Designing a minibinder against a Methanobacteriales protein adenylyltransferase

A methionine sits in the middle of this site, on a target helix whose exposed face is largely hydrophobic. To one side lies the target's N-terminal helix, and to the other a stretch of strand and loop near its C terminus. The target is a protein adenylyltransferase from Methanobacteriales, possibly just one domain of it, and the binder is a 64-residue minibinder with two helices.

Target sequence: MLSELFKTQERLNILHEVFLRDEIRVTEISKDTNTSKGLVSRFLKEMEKEGLLERKGLKYYNKNTPLVKAIKVMLNLNILKWEEISPSWAQSAALYGSWASGTNTDESDIDIWIKTDKAPSTHELNQLYSKLSSRTSSDVHILILTPEKLDDIKLNDPPFYNSLMKTSLVIEGEPV

Starting binder: MSELVSVFRRAARIYRRLMKRRIRRYARLGGPEGRRILRELLSMFRAFERLMEEVEKVLEEEEE

Folding the sequences together gives this model.
């Protein structure tokens, strides 16, 4: 039963580690969750049976099903917890790229745009990067969208502008 | 245990709110590309909601 995968803290810890990885091994998950190899092995087999993972030998890989993408997006939002770190100078903010689509792996960058009237100071931006780095080991890319920057993108790179409109997951404020 | 349930419910509530807004935006956008993206978002949302309905039943049983 798919819902059984979310029943205990140990299972949620395993799910979290599994969905952040490209390649999944029982021994690594066991170590990183401080959970027995036997329990982890049975849980990963259950995840495969429920259609979340594909096994190739001793390794598992996430399947790119609608459900897996949805779970990844939920976990990504929970890792970010934007409301706790949102800077006062941000009018709107969104995820884009793989973190917004639920196709991310442990090698994916976190793509964020922030809409603001005036570009933040270097100090303000560094404070935000510091808070983000405490929540994830992934590289963070922040695109600052001032009115001038938005006008420039709309005029000189319409495909990119359209991509932001179409792929963004708005986490604060309004869309582009 | 109750902390775990609280964290899970909060994460799911945020996802639901933000994804509903995203879906509504694409529903208004239109066009072949917009419809393709909307179909994917709806498929993800429906799968998520079916899961959450079952997970809530399990979580309610464990709270006792």
């Amino acid at each position: 039963m798919l819902s059984e995968l979310f029943k205990t803290q140990e299972r949620l810890n395993i799910l979290h580690e599994v969905f952040l990885r490209d390649e999944i091994r029982v021994t690594e998950i066991s170590k990183d969750t401080n959970t027995s190899k036997g329990l982890v092995s049975r849980f990963l087999k259950e995840m495969e049976k429920e259609g979340l993972l594909e096994r190739k030998g001793l390794k598992y890989y996430n399947k790119n099903t609608p459900l897996v993408k949805a779970i990844k997006v939920m976990l990504n939002l929970n890792i970010l917890k934007w409301e706790e770190i949102s800077p006062s100078w941000a009018q709107s903010a969104a995820l884009y790229g793989s973190w917004a689509s639920g196709t991310n792996t442990d090698e994916s960058d976190i793509d964020i745009w922030i809409k603001t009237d005036k570009a933040p100071s270097t100090h303000e931006l560094n404070q935000l990067y510091s808070k983000l780095s405490s929540r994830t080991s992934s590289d963070v890319h922040i695109l600052i969208l001032t009115p001038e920057k938005l006008d420039d993108i709309k005029l000189n790179d319409p495909p990119f502008y359209n991509s932001l409109m179409k792929t963004s997951l708005v986490i604060e404020g309004e869309p582009v | 245990m109750s902390e775990l349930v609280s964290v899970f419910r909060r994460a799911a509530r945020i996802y639901r709110r933000l994804m509903k807004r995203r879906i509504r935006r694409y529903a208004r956008l239109g066009g072949p590309e917009g419809r393709r993206i909307l179909r994917e978002l709806l498929s993800m949302f429906r799968a998520f909601e079916r899961l959450m309905e079952e997970v809530e039943k399990v979580l309610e049983e464990e709270e006792e």

The structures here are predictions, and every change in binding is computed from them rather than measured.

At the start, the binder's Tyr15 and Phe48 both touch that methionine, Met74. Its first helix also reaches the C-terminal stretch, while its second runs across the target's Pro66 and Leu67 toward the N-terminal helix. Each round makes one replacement in the best design so far, which I call the reference.

Round 1 is E54H, and the predicted result is a large loss of affinity. The binder's Glu54, on the second helix, only grazes the target's Met1 and Ser3, and with histidine there the complex has no reliable pose. Such light contact does not explain so large an effect, though a carboxylate may suit the start of a target helix, where backbone NH groups are exposed.

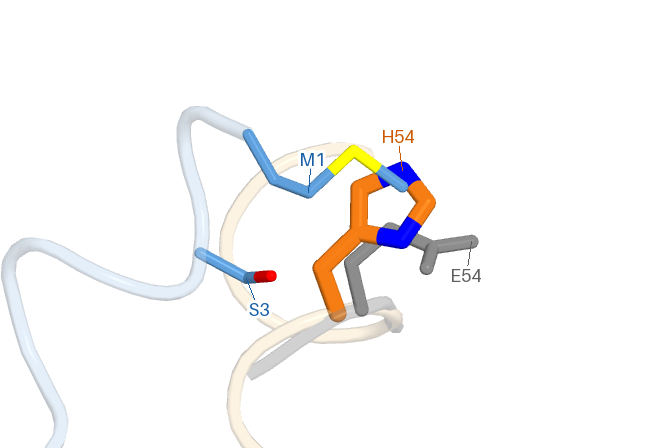
E54H near the target's Met1 and Ser3, with the variant laid onto the earlier pose; in the close-ups the old side chain is gray, the new one orange and target residues blue. These views use one predicted model apiece and draw its polar contacts as dashes; the text counts only contacts that most of the models share.

In round 2, V55L in the binder weakens predicted binding. Val55, on the second helix, rests against the target's Ser3 and Phe6, whereas leucine keeps only Phe6. The longer side chain presumably fits this spot less well, and valine stays.

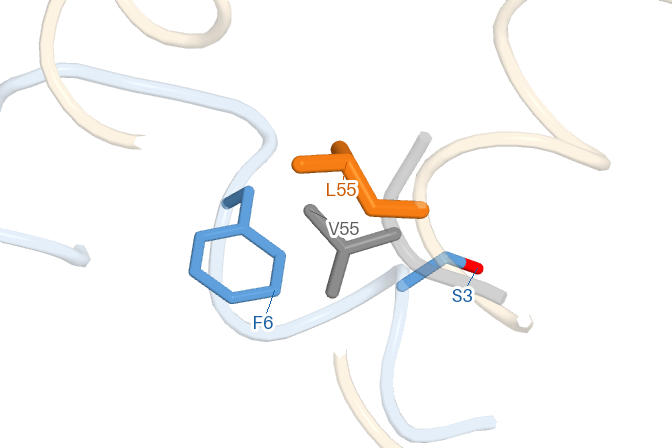
V55L with the target's Ser3 and Phe6.

Round 3 tries R21M, and binding-wise the variant is predicted to be badly impaired. Arg21, on the binder's first helix, hydrogen bonds to the backbone of the target's Gly173. Methionine is also long and flexible, but its side chain cannot donate that bond and finds no lasting contact. The polar tip seems to be what counts.

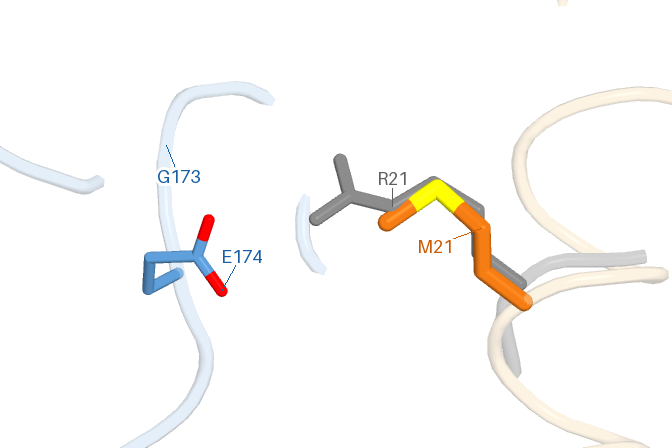
R21M with the target's Gly173 and Glu174.

Round 4 puts V58R on the binder, and predicted binding goes up. Val58, late in the second helix, touches the target's Lys7. Arginine instead lies against the target's Glu4 and forms a salt bridge with it, which apparently outweighs having the like charge of Lys7 nearby. Elsewhere, binder Leu4 picks up target Thr8 and binder Val55 loses target Phe6. This variant becomes the reference.

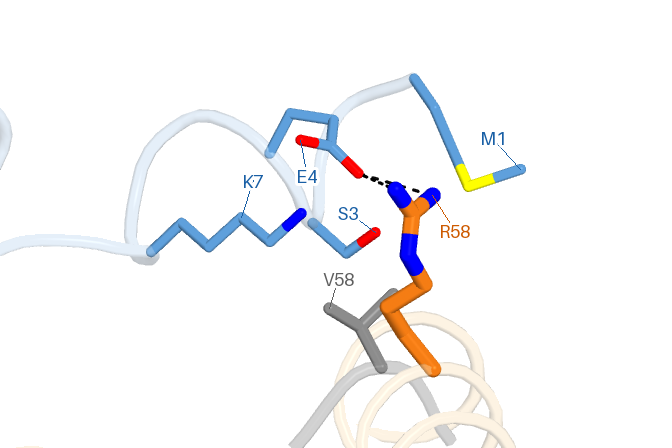
V58R with the target's Met1, Ser3, Glu4 and Lys7.

With R22W introduced in round 5, modelled affinity falls sharply. Arg22, on the binder's first helix, hydrogen bonds to the backbone of the target's Ala100 and Thr167 while leaning on Leu169. Tryptophan touches Ser168 and Leu169 but makes neither bond, and contacts shift at the far end of the interface too. The bulky ring probably suits this polar niche poorly.

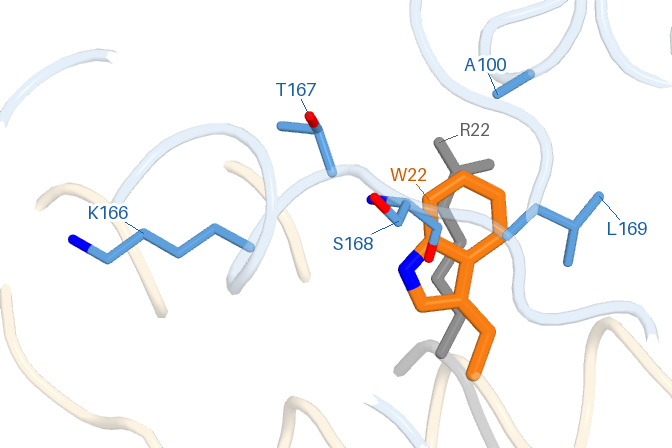
R22W with the target's Ala100, Lys166, Thr167, Ser168 and Leu169.

Round 6 is S43R, and the computed call is no real difference. Ser43, on the binder's second helix, touches the target's Pro66, and arginine does the same without finding a partner for its charge. The reference keeps serine.

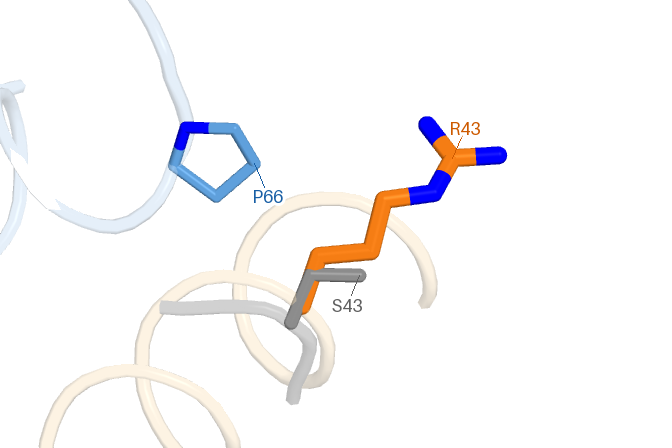
S43R with the target's Pro66.

Round 7 brings R10N, for a large predicted loss of affinity. In the reference, Arg10 on the binder's first helix forms salt bridges with the target's Glu83 and Glu84. Asparagine is shorter and neutral and keeps no consistent contact, so losing the charge pairing is the likely cost.

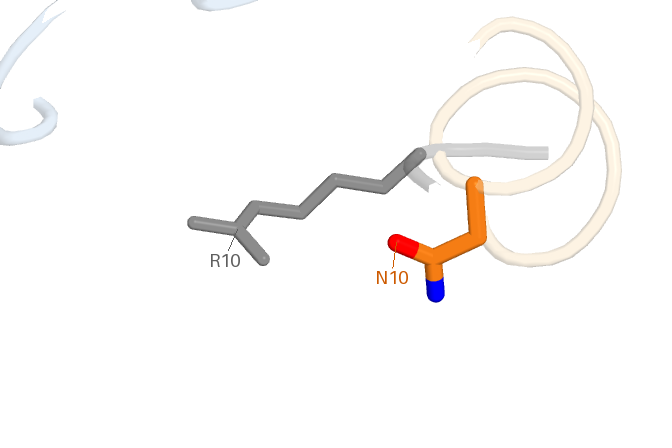
R10N, with the old binder laid onto the new pose and no target residue close enough to be drawn.

In round 8, R22I in the binder greatly weakens predicted binding. The variant has no dependable pose, so there are no new contacts to compare. Isoleucine is branched close to the main chain and wholly nonpolar, and it could not supply arginine's hydrogen bonds to the target's Ala100 and Thr167.

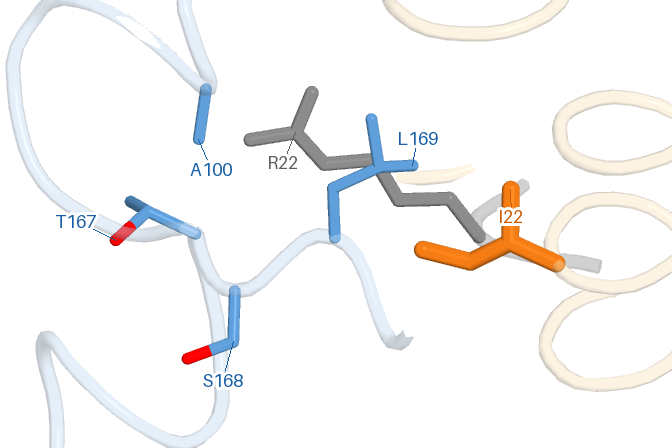
R22I with the target's Ala100, Thr167, Ser168 and Leu169.

Round 9 tries R22H, and modelled binding is essentially unchanged. Histidine gives up the bonds to the target's Ala100 and Thr167, but makes one to the backbone of Ser168 and still touches Leu169. A compact polar ring can apparently stand in for arginine here. With nothing gained, Arg22 stays.

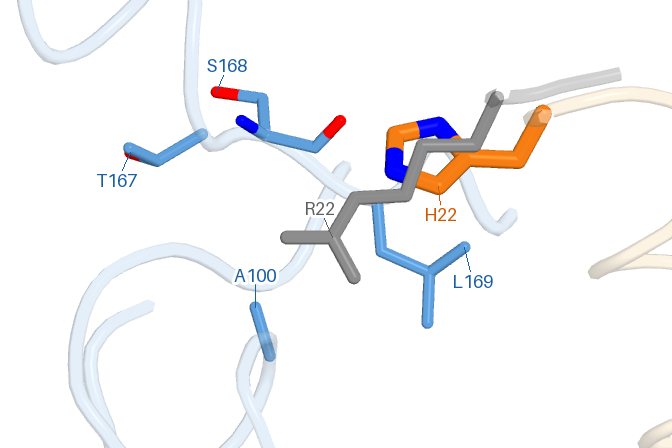
R22H with the target's Ala100, Thr167, Ser168 and Leu169.

Round 10 puts R10I on the binder, and predicted binding goes down. The salt bridges to the target's Glu83 and Glu84 disappear, isoleucine only brushes Leu169, and the binder settles into a different pose. Both neutral replacements point toward a role for the charge, though the contacts do not say why isoleucine costs less than asparagine.

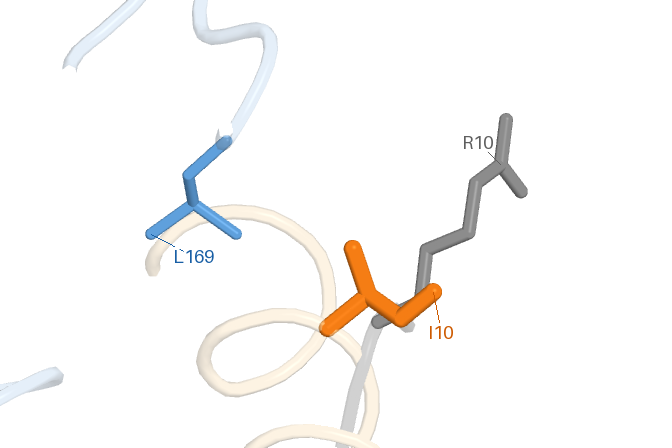
R10I near the target's Leu169, with the old binder laid onto the new pose.

With E62Y introduced in round 11, computed affinity falls. Glu62, near the end of the binder's second helix, forms a salt bridge with the target's Lys7. Tyrosine merely lies against that lysine. The binder's Arg58 is no longer close to Lys7, but that relief seemingly does not make up for the lost ion pair.

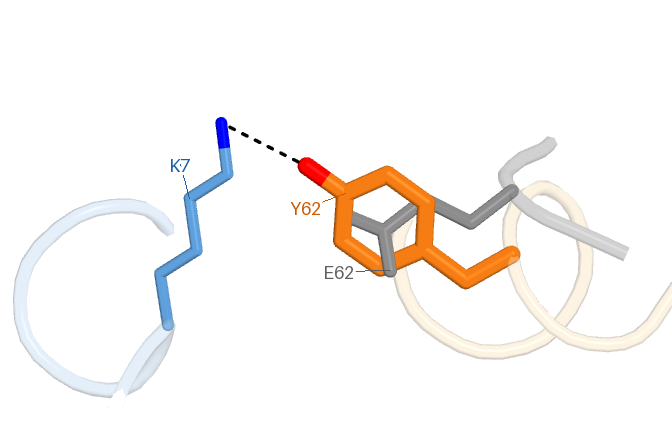
E62Y with the target's Lys7.

Round 12 is V5F, and the predicted call is better. Val5, in the binder's N-terminal loop, has no persistent contact with the target. Phenylalanine nestles against the target's Ser3, Phe6 and Lys7, and its main chain hydrogen bonds to that of Lys7. The ring plausibly anchors an otherwise loose segment. Meanwhile, binder Val7 takes over target Leu12 from binder Leu4, which also leaves Thr8, and binder Glu54 gains a hydrogen bond to the Ser3 backbone. The new reference carries V5F+V58R.

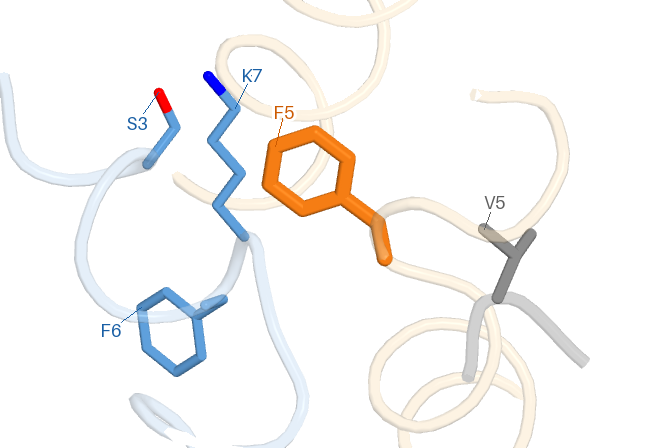
V5F with the target's Ser3, Phe6 and Lys7.

Round 13 tests R22W on this updated reference, and it gives a large predicted loss of affinity. Arginine here bonds to the backbone of the target's Ala100, Thr167 and Ser168. Tryptophan touches Thr167, Ser168 and Leu169 and keeps only the Ser168 bond. Histidine managed with that same bond, so hydrogen bonding alone cannot explain the difference, and I suspect tryptophan's bulk.

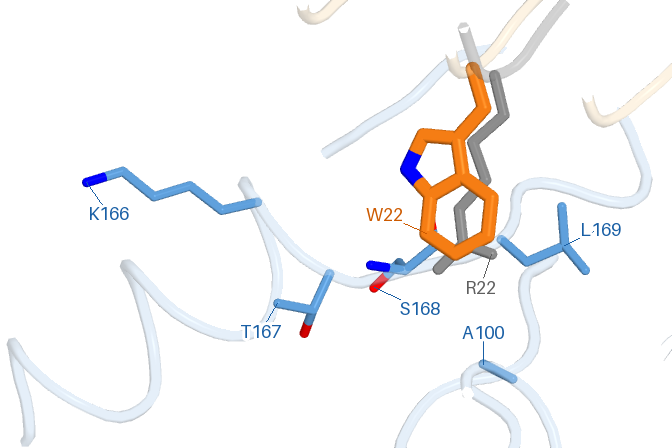
R22W in the V5F+V58R binder, with the target's Ala100, Lys166, Thr167, Ser168 and Leu169.

In round 14, F48Y in the binder strongly weakens modelled binding. Phe48, on the second helix, sits against the target's Ala70 and Met74, and tyrosine retains only Met74. The added hydroxyl probably fits badly against this nonpolar surface. The binder's Arg10 regains a salt bridge to target Glu83, but its Leu4, Val7 and Arg22 each lose a packing contact.

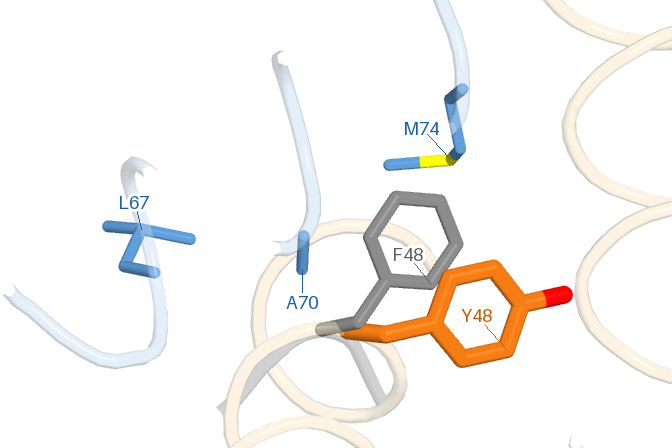
F48Y with the target's Leu67, Ala70 and Met74.

Round 15 tries F48M, and binding-wise the variant is predicted to be improved. Methionine keeps the target's Ala70 and Met74 and also reaches Ile71. A flexible hydrophobic chain seems to follow this surface better than either rigid ring. The binder's Glu54 also adds a hydrogen bond to the side chain of target Ser3. The reference is now V5F+F48M+V58R.

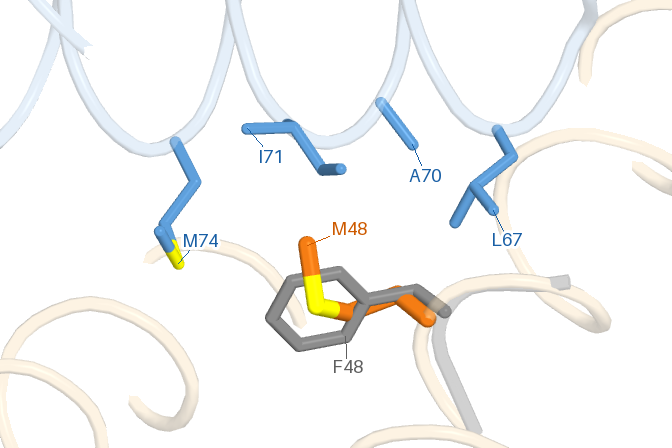
F48M with the target's Leu67, Ala70, Ile71 and Met74.

Round 16 puts L29M on the binder, and predicted binding stays about flat. Leu29, late in the first helix, makes no sustained contact, and methionine only skims the target's Met165. The position looks peripheral, and leucine is kept.

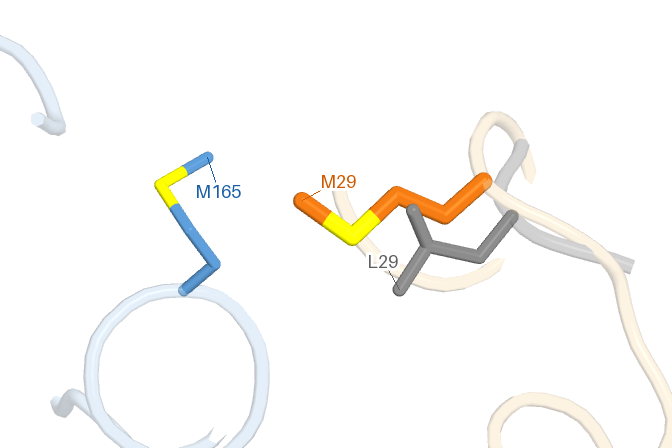
L29M with the target's Met165.

With V7T introduced in round 17, computed affinity holds roughly steady. Val7, early in the binder's first helix, touches the target's Gln9 and Leu12. The similarly shaped threonine keeps both and adds a hydrogen bond to Gln9. That bond may only repay the cost of taking the hydroxyl out of water, and the replacement is not carried forward.

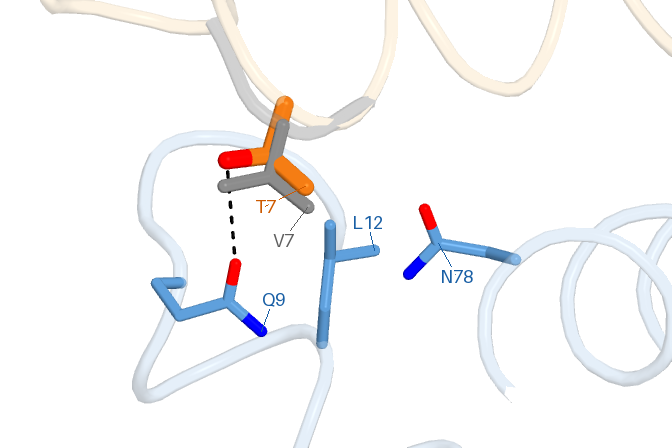
V7T with the target's Gln9, Leu12 and Asn78.

Round 18 is E54I, and the predicted call is much worse. In the current reference, the binder's Glu54 touches the target's Met1 and Ser3 and hydrogen bonds to the backbone of Leu2 and Ser3, as well as to the Ser3 side chain. With isoleucine, as with histidine, no trustworthy pose emerges. Both results fit the idea that the carboxylate caps the start of the target's helix.

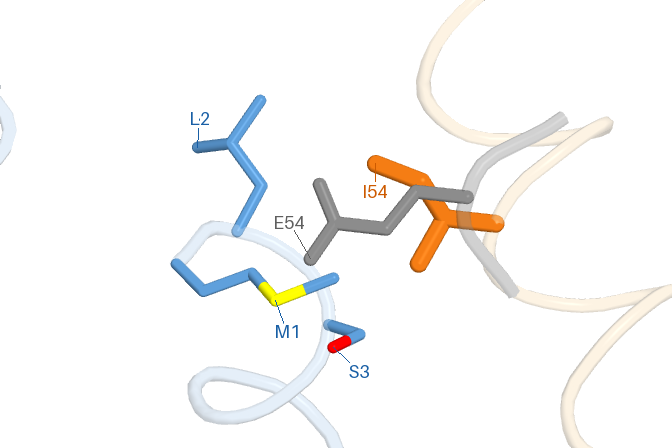
E54I with the target's Met1, Leu2 and Ser3.

Round 19 brings F5D, for a large predicted loss of affinity. Aspartate holds none of phenylalanine's contacts with the target's Ser3, Phe6 and Lys7, even though Lys7 offers an opposite charge. Binder Leu4 moves onto target Thr8, Gln9 and Leu12, while binder Val7 and Glu54 lose contacts. This largely reverses round 12 and supports the ring as the loop's anchor.

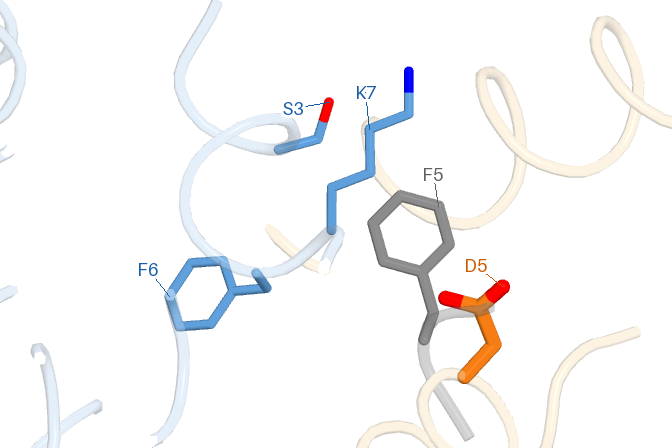
F5D with the target's Ser3, Phe6 and Lys7.

The best design overall is V5F+F48M+V58R, which is predicted to bind far better than the starting binder and has a confidently modelled interface.

Final binder: MSELFSVFRRAARIYRRLMKRRIRRYARLGGPEGRRILRELLSMFRAMERLMEEVEKRLEEEEE

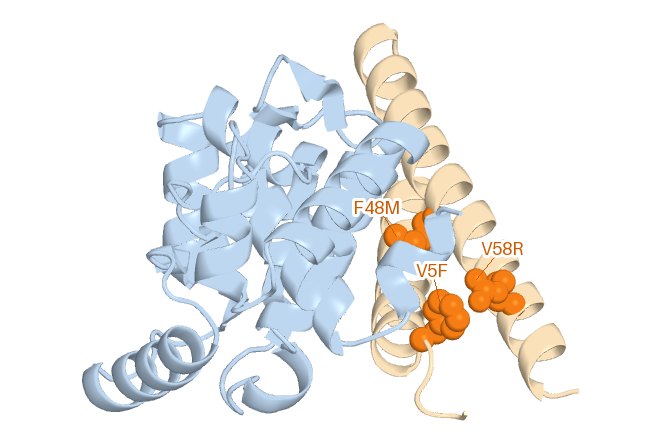
The whole final complex, with the target in pale blue, the binder in pale orange and the side chains that differ from the start as orange spheres.

So what does this target want? In the middle of the site, the predictions favor a flexible hydrophobic side chain at binder position 48, with methionine against the target's Ala70, Ile71 and Met74. The binder's Phe8, Ala11, Tyr15, Leu18 and Met44 cover the same helical face, though none was varied. At the target's N-terminal helix, they favor an aromatic ring at binder position 5, glutamate at 54, a compact valine at 55 and arginine at 58 opposite the target's Glu4.

Along the C-terminal stretch, the predictions favor hydrogen bond donors that reach the target's backbone: arginine at binder position 21, and arginine or histidine at 22. They also favor keeping the binder's Arg10 and Glu62, although their salt bridges come and go and neither appears in the final interface. Binder positions 7, 29 and 43 each accept the one replacement tried, with no predicted benefit.

The changes to avoid, going by these predictions, are removing the binder's carboxylate at 54, putting tryptophan or isoleucine at 22, adding a ring hydroxyl at 48, placing aspartate at 5, lengthening the valine at 55, and trading the charge at 10, 21 or 62 for a neutral side chain.